Researcher: Which surface of the target does this nanobody cover?

Modeller: A patch of helices, strands and loops on the sulfurtransferase TusD homolog from Pseudomonas aeruginosa. All structures and binding outcomes here are computed predictions, not measurements.

Researcher: The target sequence is: MKFAIALFDPPHSPAARRALRFSEAALAGGHEIVRLFFYQDGVHSASANVVSGQDEFDLPAAWRELVERNGLDAVVCIAAALRRGVLNAEEAERYGRPGANLGAPWELSGLGQLHEAAQSADRLVCFGGDR

The starting nanobody is: QVQLQESGGGLVQAGGSLRLSCAASGRTFSLFFMGWYRQAPGKEREFVATIDSEGDTYYADSVKGRFTISRDNAKNTVYLQMNSLKPEDTAVYYCAAPREPALFLSFLSGKGLAYWGQGTQVTVSS

The two are predicted to dock like this:
Amino acid sequence: MKFAIALFDPPHSPAARRALRFSEAALAGGHEIVRLFFYQDGVHSASANVVSGQDEFDLPAAWRELVERNGLDAVVCIAAALRRGVLNAEEAERYGRPGANLGAPWELSGLGQLHEAAQSADRLVCFGGDR
Amino acid sequence: QVQLQESGGGLVQAGGSLRLSCAASGRTFSLFFMGWYRQAPGKEREFVATIDSEGDTYYADSVKGRFTISRDNAKNTVYLQMNSLKPEDTAVYYCAAPREPALFLSFLSGKGLAYWGQGTQVTVSS
């Protein structure tokens, strides 16, 4: 089965943990993840600047490892990211900001990538939501 | 009690422009995805454009580059600026919103859209 995964909630949230667990289980079960899409507050899960406490599960690191190990197509919504101060090197330079906090394997792109994933996947599974 | 009311439709020559408005009442929609569908005679209702609570937009391929969706949350209103109109754009245009603020899939699938306007006719003559 082909899945698209969308995460709307910030790092260390219950929804973000559920999204990671679902993604791991889907891959372990021989399913495909066609795209991972971080949207709204979910964009923070891709930031290099999120700090996990000594006794916390390091969810941002776990996402990065999952994406890199499995070669996942991992997209962060560009409008949501910029609004929240999540920038790659190109955007940090473009807007004259002190530094980037987003890099490989994450790609900045728009809602068209979520739409394409929803059309090509057998299921789109959403974790968290807009309030 | 919740109402979406479209306006701005009419007859226009090919290559012309129109601006549609969708005024919402009975509820604040600032946190909602909102957007436009259209239906030509004898055809299924099709997606045109959507805008999220933060101003991020998505367009059907057939209108991309010619149509622009925008919103004014102070007026609880969504707009569709339609430029370079073609006869194929002739349809009744409907404003729509999902039942819940975060239901992005509702606009992609057309299912679960709880609020619809009455529609406004756009006719593009050749």

Each variant is compared with the best design so far, the reference. What would you anticipate from the binder replacement P101→L?

Modeller: A predicted improvement, so this becomes the reference. The starting binder has no reliable placement, whereas L101 in CDR3 rests against target F8 and C126. Leucine may suit this nonpolar spot, or removing proline may free the loop.

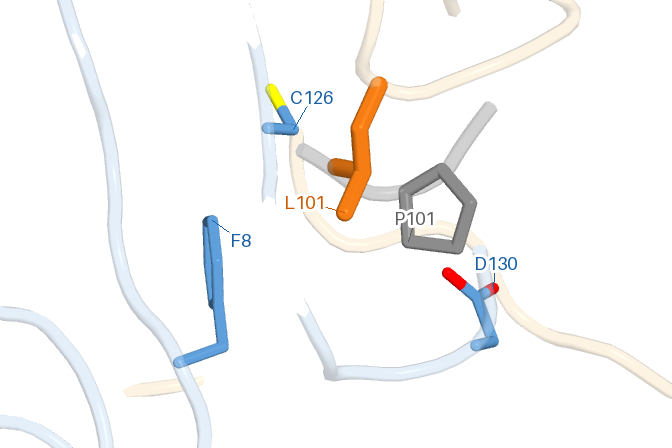
P101→L near target F8, C126 and D130, with the old binder laid onto the new pose (old side chain gray, new orange, target blue). Each close-up shows one of several predicted models, with close polar atoms joined by dashes; the discussion ignores those that don't recur across predictions.

Researcher: Which way does binding move with L105→H?

Modeller: Neither way appreciably in the prediction, so leucine stays. Histidine keeps this CDR3 position against target A118 and L124, giving up target R123 but adding a hydrogen bond to the A118 backbone.

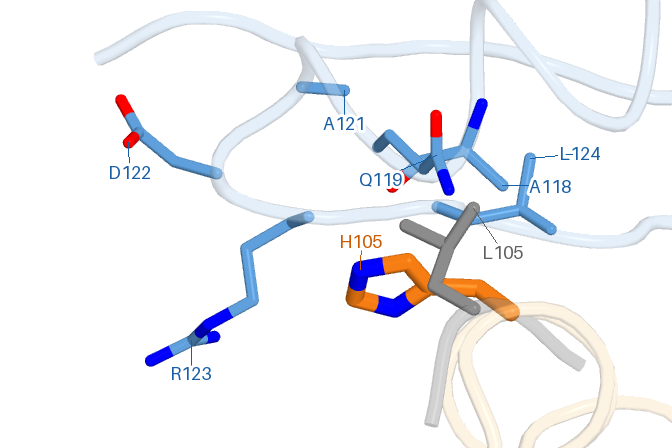
L105→H beside target A118, R123 and L124.

Researcher: How do T57→S and S109→R look together?

Modeller: Promising: predicted binding improves, and both carry forward. Position 57 in CDR2 only grazes target L111 either way. S109 has no steady partner, while arginine lies against target A118 and hydrogen-bonds to the backbones of A118 and A121. That reach may explain the gain, though neither replacement is isolated.

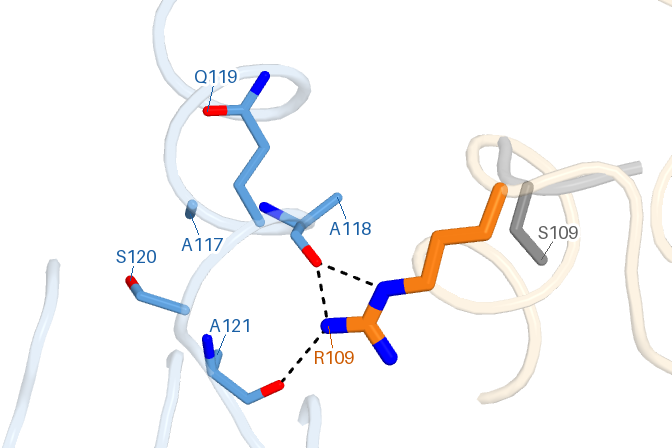
S109→R beside target A118 and A121.

Researcher: If the binder carried Y58→F, would binding get stronger?

Modeller: No, it is expected to stay about the same, and the reference stands. Either ring in CDR2 covers target L111, G112 and H115, suggesting the hydroxyl adds little.

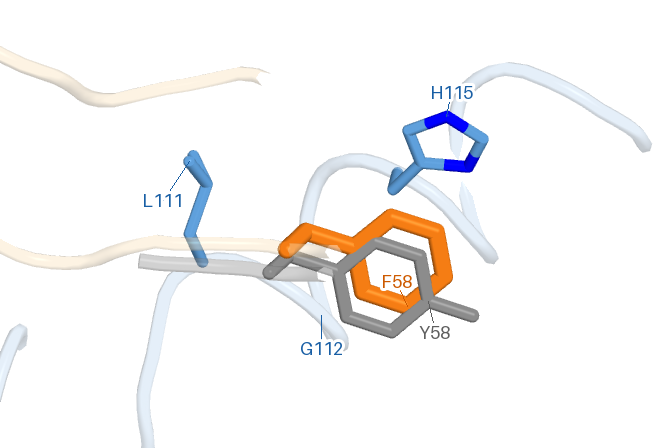
Y58→F beside target L111, G112 and H115.

Researcher: True or false: T50→Y, L105→E and L108→S together outperform the reference.

Modeller: False, a predicted tie, so none is kept. Position 50 loses its hydrogen bond to target H115. Position 105 leaves target A118 but bonds to the target's L124 backbone. Position 108 trades packing against target L114, H115 and A118 for a hydrogen bond to Q119. Gains may offset losses.

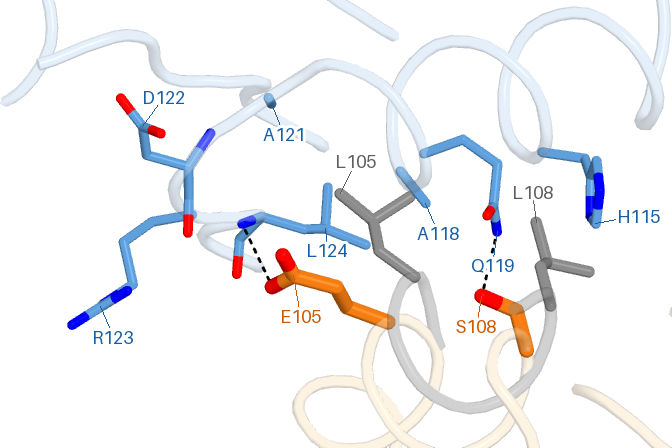
L105→E and L108→S near target H115, Q119 and L124.

Researcher: What would you expect from S53→D with Y58→F?

Modeller: Essentially no predicted change, and neither is adopted. S53 in CDR2 skims target Q40 and R83, aspartate skims only Q40, and ring 58 keeps its partners. The binder shifts, with D52 gaining a hydrogen bond to target Q40 and T50 losing one to target H115.

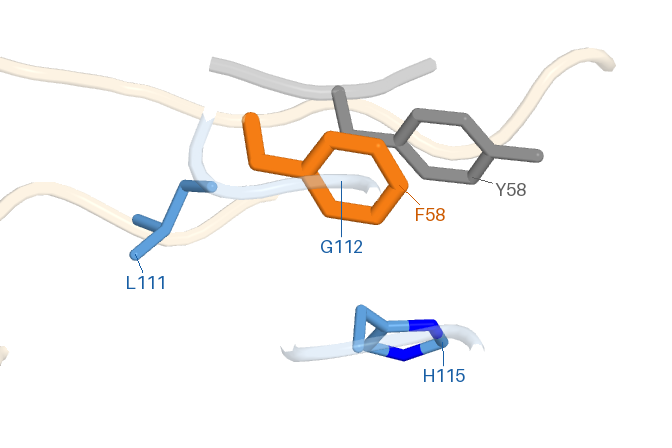
Y58→F near target L111, G112 and H115.

Researcher: In which direction does I51→V take binding?

Modeller: Probably downward, by the prediction, so isoleucine stays. Shortening this CDR2 side chain removes a faint touch on target L111, and binder R109 stops packing against target A118. Other contacts appear, however, leaving the cause unclear.

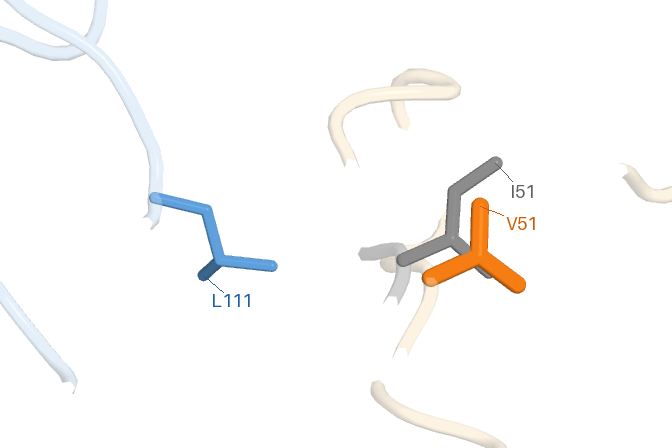
I51→V near target L111.

Researcher: How does the combination of F32→Y, L101→P and R109→S look?

Modeller: Very poor: predicted binding falls sharply, and the reference stands. In the reference, F32 in CDR1 meets target F8 and Q40, L101 meets target F8, and R109 bonds to the target backbone. The variant has no dependable placement. Restoring the starting proline is a plausible cause, but three residues change at once.

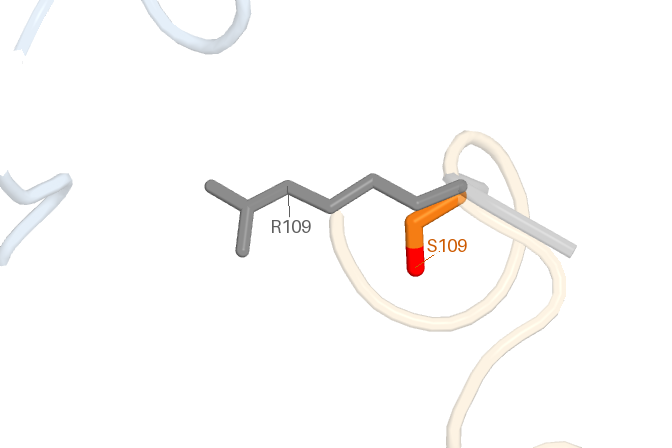
R109→S, with the old binder laid onto the new pose.

Researcher: Would S57→V strengthen binding?

Modeller: No, modelled binding stays about level, so serine remains. Both side chains merely brush target L111, so valine's extra nonpolar surface apparently finds little to cover.

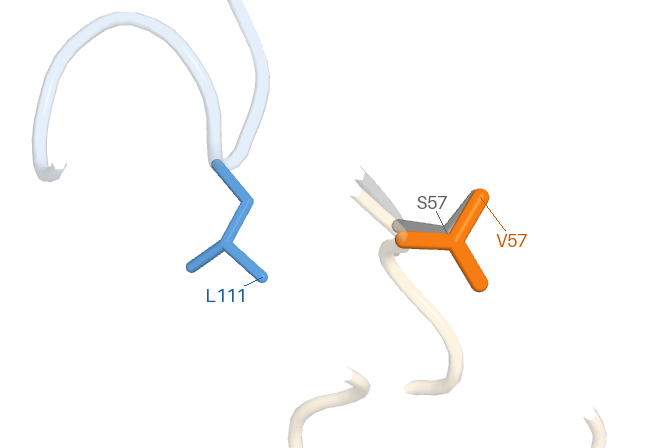
S57→V near target L111.

Researcher: True or false: F32→I with Y58→F beats the reference.

Modeller: False, it is predicted to underperform and is dropped. F32 sits against target F8 and Q40, whereas isoleucine only grazes Q40 and G129. The binder shifts, and ring 58 loses target L111. Since Y58→F alone is neutral, suspicion falls on isoleucine, which may lack the reach.

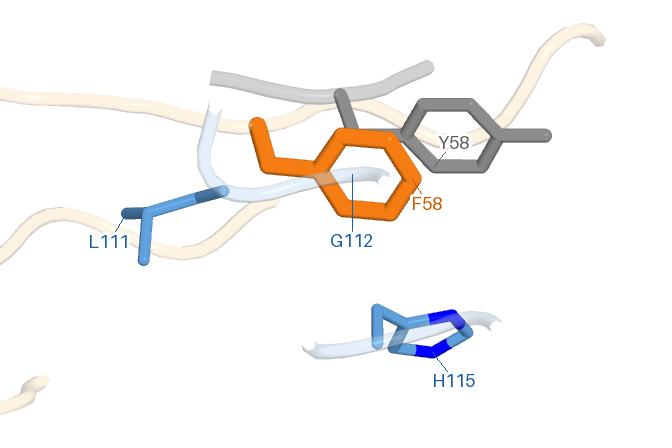
Y58→F with target L111, G112 and H115.

Researcher: What outcome would you anticipate for R109→N?

Modeller: Essentially unchanged predicted binding, and arginine stays. Asparagine loses the packing on target A118 and the bond to A121, but still hydrogen-bonds to the A118 backbone. A positive charge therefore seems unnecessary here.

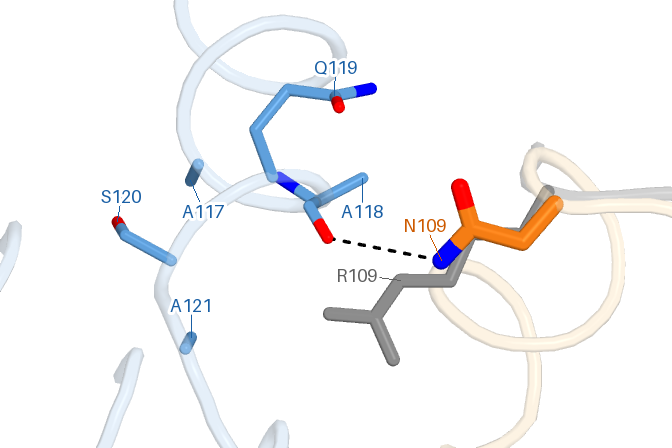
R109→N beside target A118 and A121.

Researcher: Which way does binding go with E54→V?

Modeller: Downward in the prediction, so glutamate stays. E54 in CDR2 lies against target A79 and A80 and forms salt bridges with target R83 and R84. Valine keeps only the A79 contact, and losing the charge pairing is the likely cost.

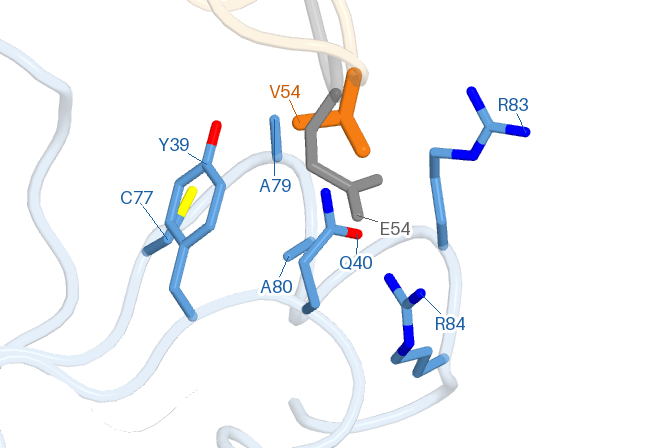
E54→V near target A79, A80, R83 and R84.

Researcher: How do Y58→F, F104→L and L105→H look together?

Modeller: Very promising: predicted binding improves greatly, making this the reference. Ring 58 keeps its contacts. Position 104 in CDR3 moves from target L114 to the strand residues L124 and C126. H105 retains leucine's packing on target A118 and L124, hydrogen-bonds to both backbones and adds R123. Y58→F and L105→H each tie alone, so L104 may be responsible, or it may work together with histidine.

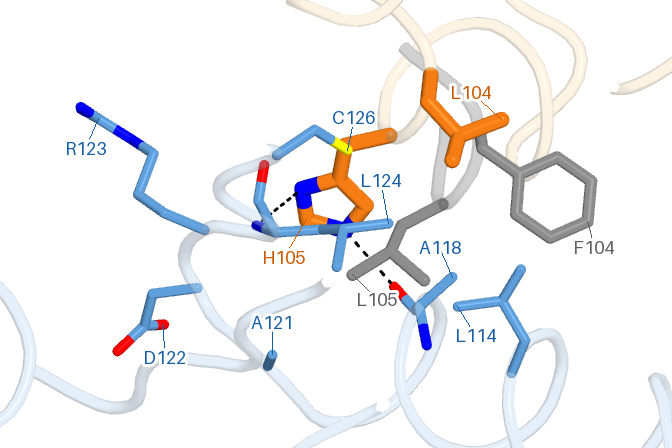
F104→L and L105→H near target L114, A118, L124 and C126.

Researcher: Would S53→D alone make binding stronger?

Modeller: Yes, computed binding strengthens, and it joins the reference. Serine's hydrogen bond to target Q40 gives way to a salt bridge with target R131, a possible source of the gain. That bridge is absent from the earlier D53 variant, so context seems to matter.

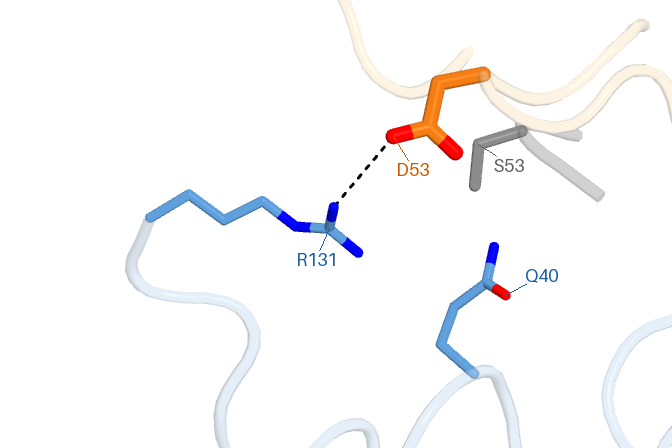
S53→D near target Q40 and R131.

Researcher: True or false: S57→W with R109→S outperforms the reference.

Modeller: False, it is expected to underperform, and neither is kept. Even tryptophan at 57 only brushes target L111. S109 loses arginine's bonds to the target backbone at A118 and A121, and binder D53 loses its salt bridge. Either loss could contribute.

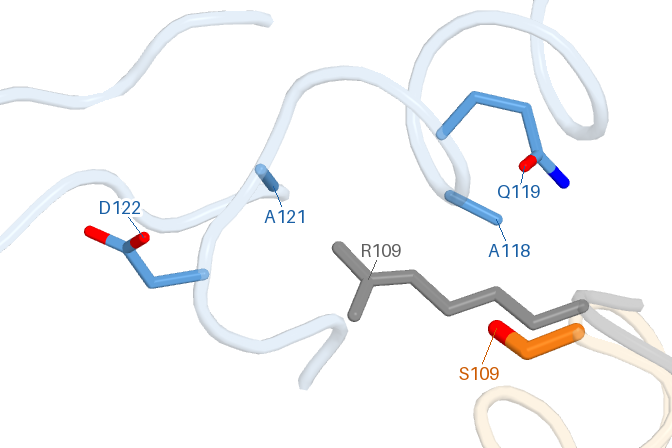
R109→S near target A118, Q119 and A121.

Researcher: What would you expect from F32→V with D56→F?

Modeller: A steep predicted decline, so the reference holds. There, F32 contacts target F8, Y39 and Q40, and D56 in CDR2 contacts target A79 and L111. The variant cannot be placed reliably. Valine may be too short or phenylalanine too bulky, but their effects cannot be separated.

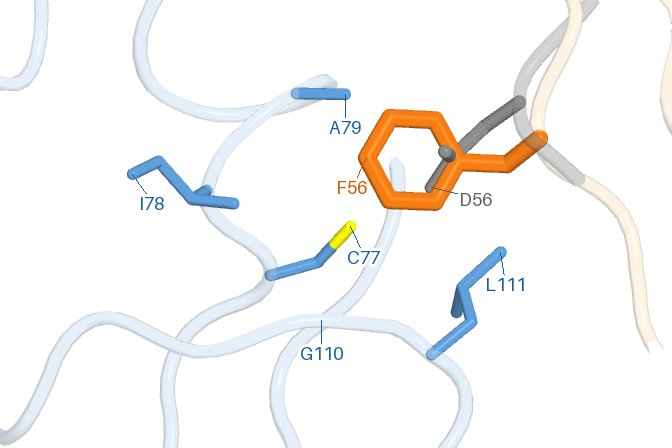
D56→F near target C77, A79 and L111.

Researcher: In which direction do D53→E and F58→Y move binding?

Modeller: Neither, as modelled, so the reference stays. Ring 58 again keeps its partners. Glutamate only skims target Q40 and R131 in place of aspartate's salt bridge, suggesting that a steady bridge is not essential.

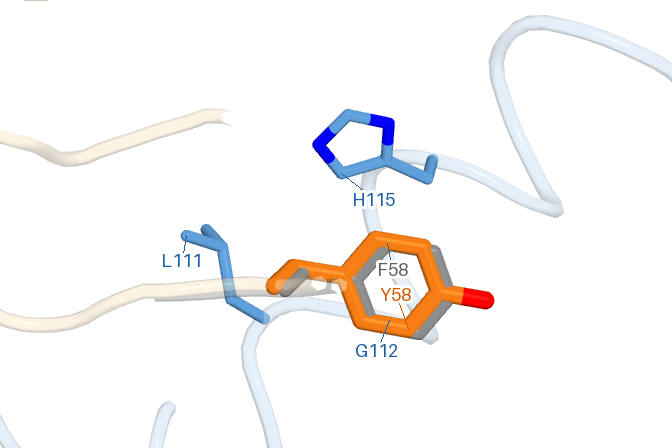
F58→Y beside target L111, G112 and H115.

Researcher: How does F32→K with F107→Y look?

Modeller: Mildly promising: predicted binding improves slightly, and both are kept. Lysine gives up target Y39 but still lies against F8, reaches G129 and hydrogen-bonds to Q40. Its long carbon chain may stand in for the ring. Position 107 has no steady target contact either way, and binder D53 loses its salt bridge. Neither replacement can take sole credit.

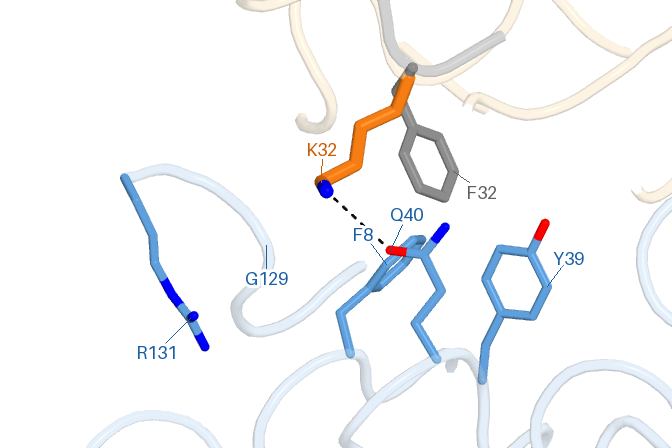
F32→K near target F8, Y39, Q40 and G129.

Researcher: Which design is best overall?

Modeller: That last variant, with a confidently modelled interface and far better predicted binding than the start. It carries F32→K, S53→D, T57→S, Y58→F, P101→L, F104→L, L105→H, F107→Y and S109→R.

Its sequence is: QVQLQESGGGLVQAGGSLRLSCAASGRTFSLKFMGWYRQAPGKEREFVATIDDEGDSFYADSVKGRFTISRDNAKNTVYLQMNSLKPEDTAVYYCAAPRELALLHSYLRGKGLAYWGQGTQVTVSS

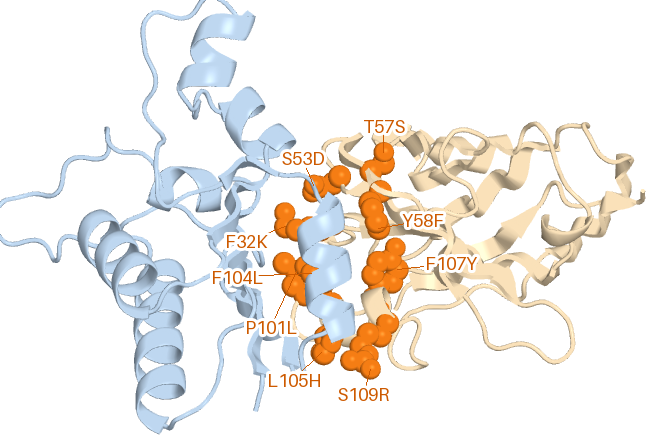
The final complex, with the target pale blue, the binder pale orange and side chains that differ from the start as orange spheres.

Researcher: What does this target want from a binder?

Modeller: The predictions favor leucines at binder positions 101 and 104, against the nonpolar patch of target F8, L124 and C126. Nearby, they favor side chains able to hydrogen-bond to the target backbone: histidine at 105 alongside L104, and arginine or asparagine at 109.

In CDR2, they favor glutamate at 54 facing target R83 and R84, and an acidic residue at 53. Either phenylalanine or tyrosine at 58 covers target L111, G112 and H115. Binder position 32 seems to need enough reach to meet target F8 and Q40, as phenylalanine and lysine do.

They argue against proline at 101, valine at 54 and probably valine at 51. Branched valine or isoleucine at 32 and serine at 109 also look unfavorable, though that evidence comes only from combined replacements.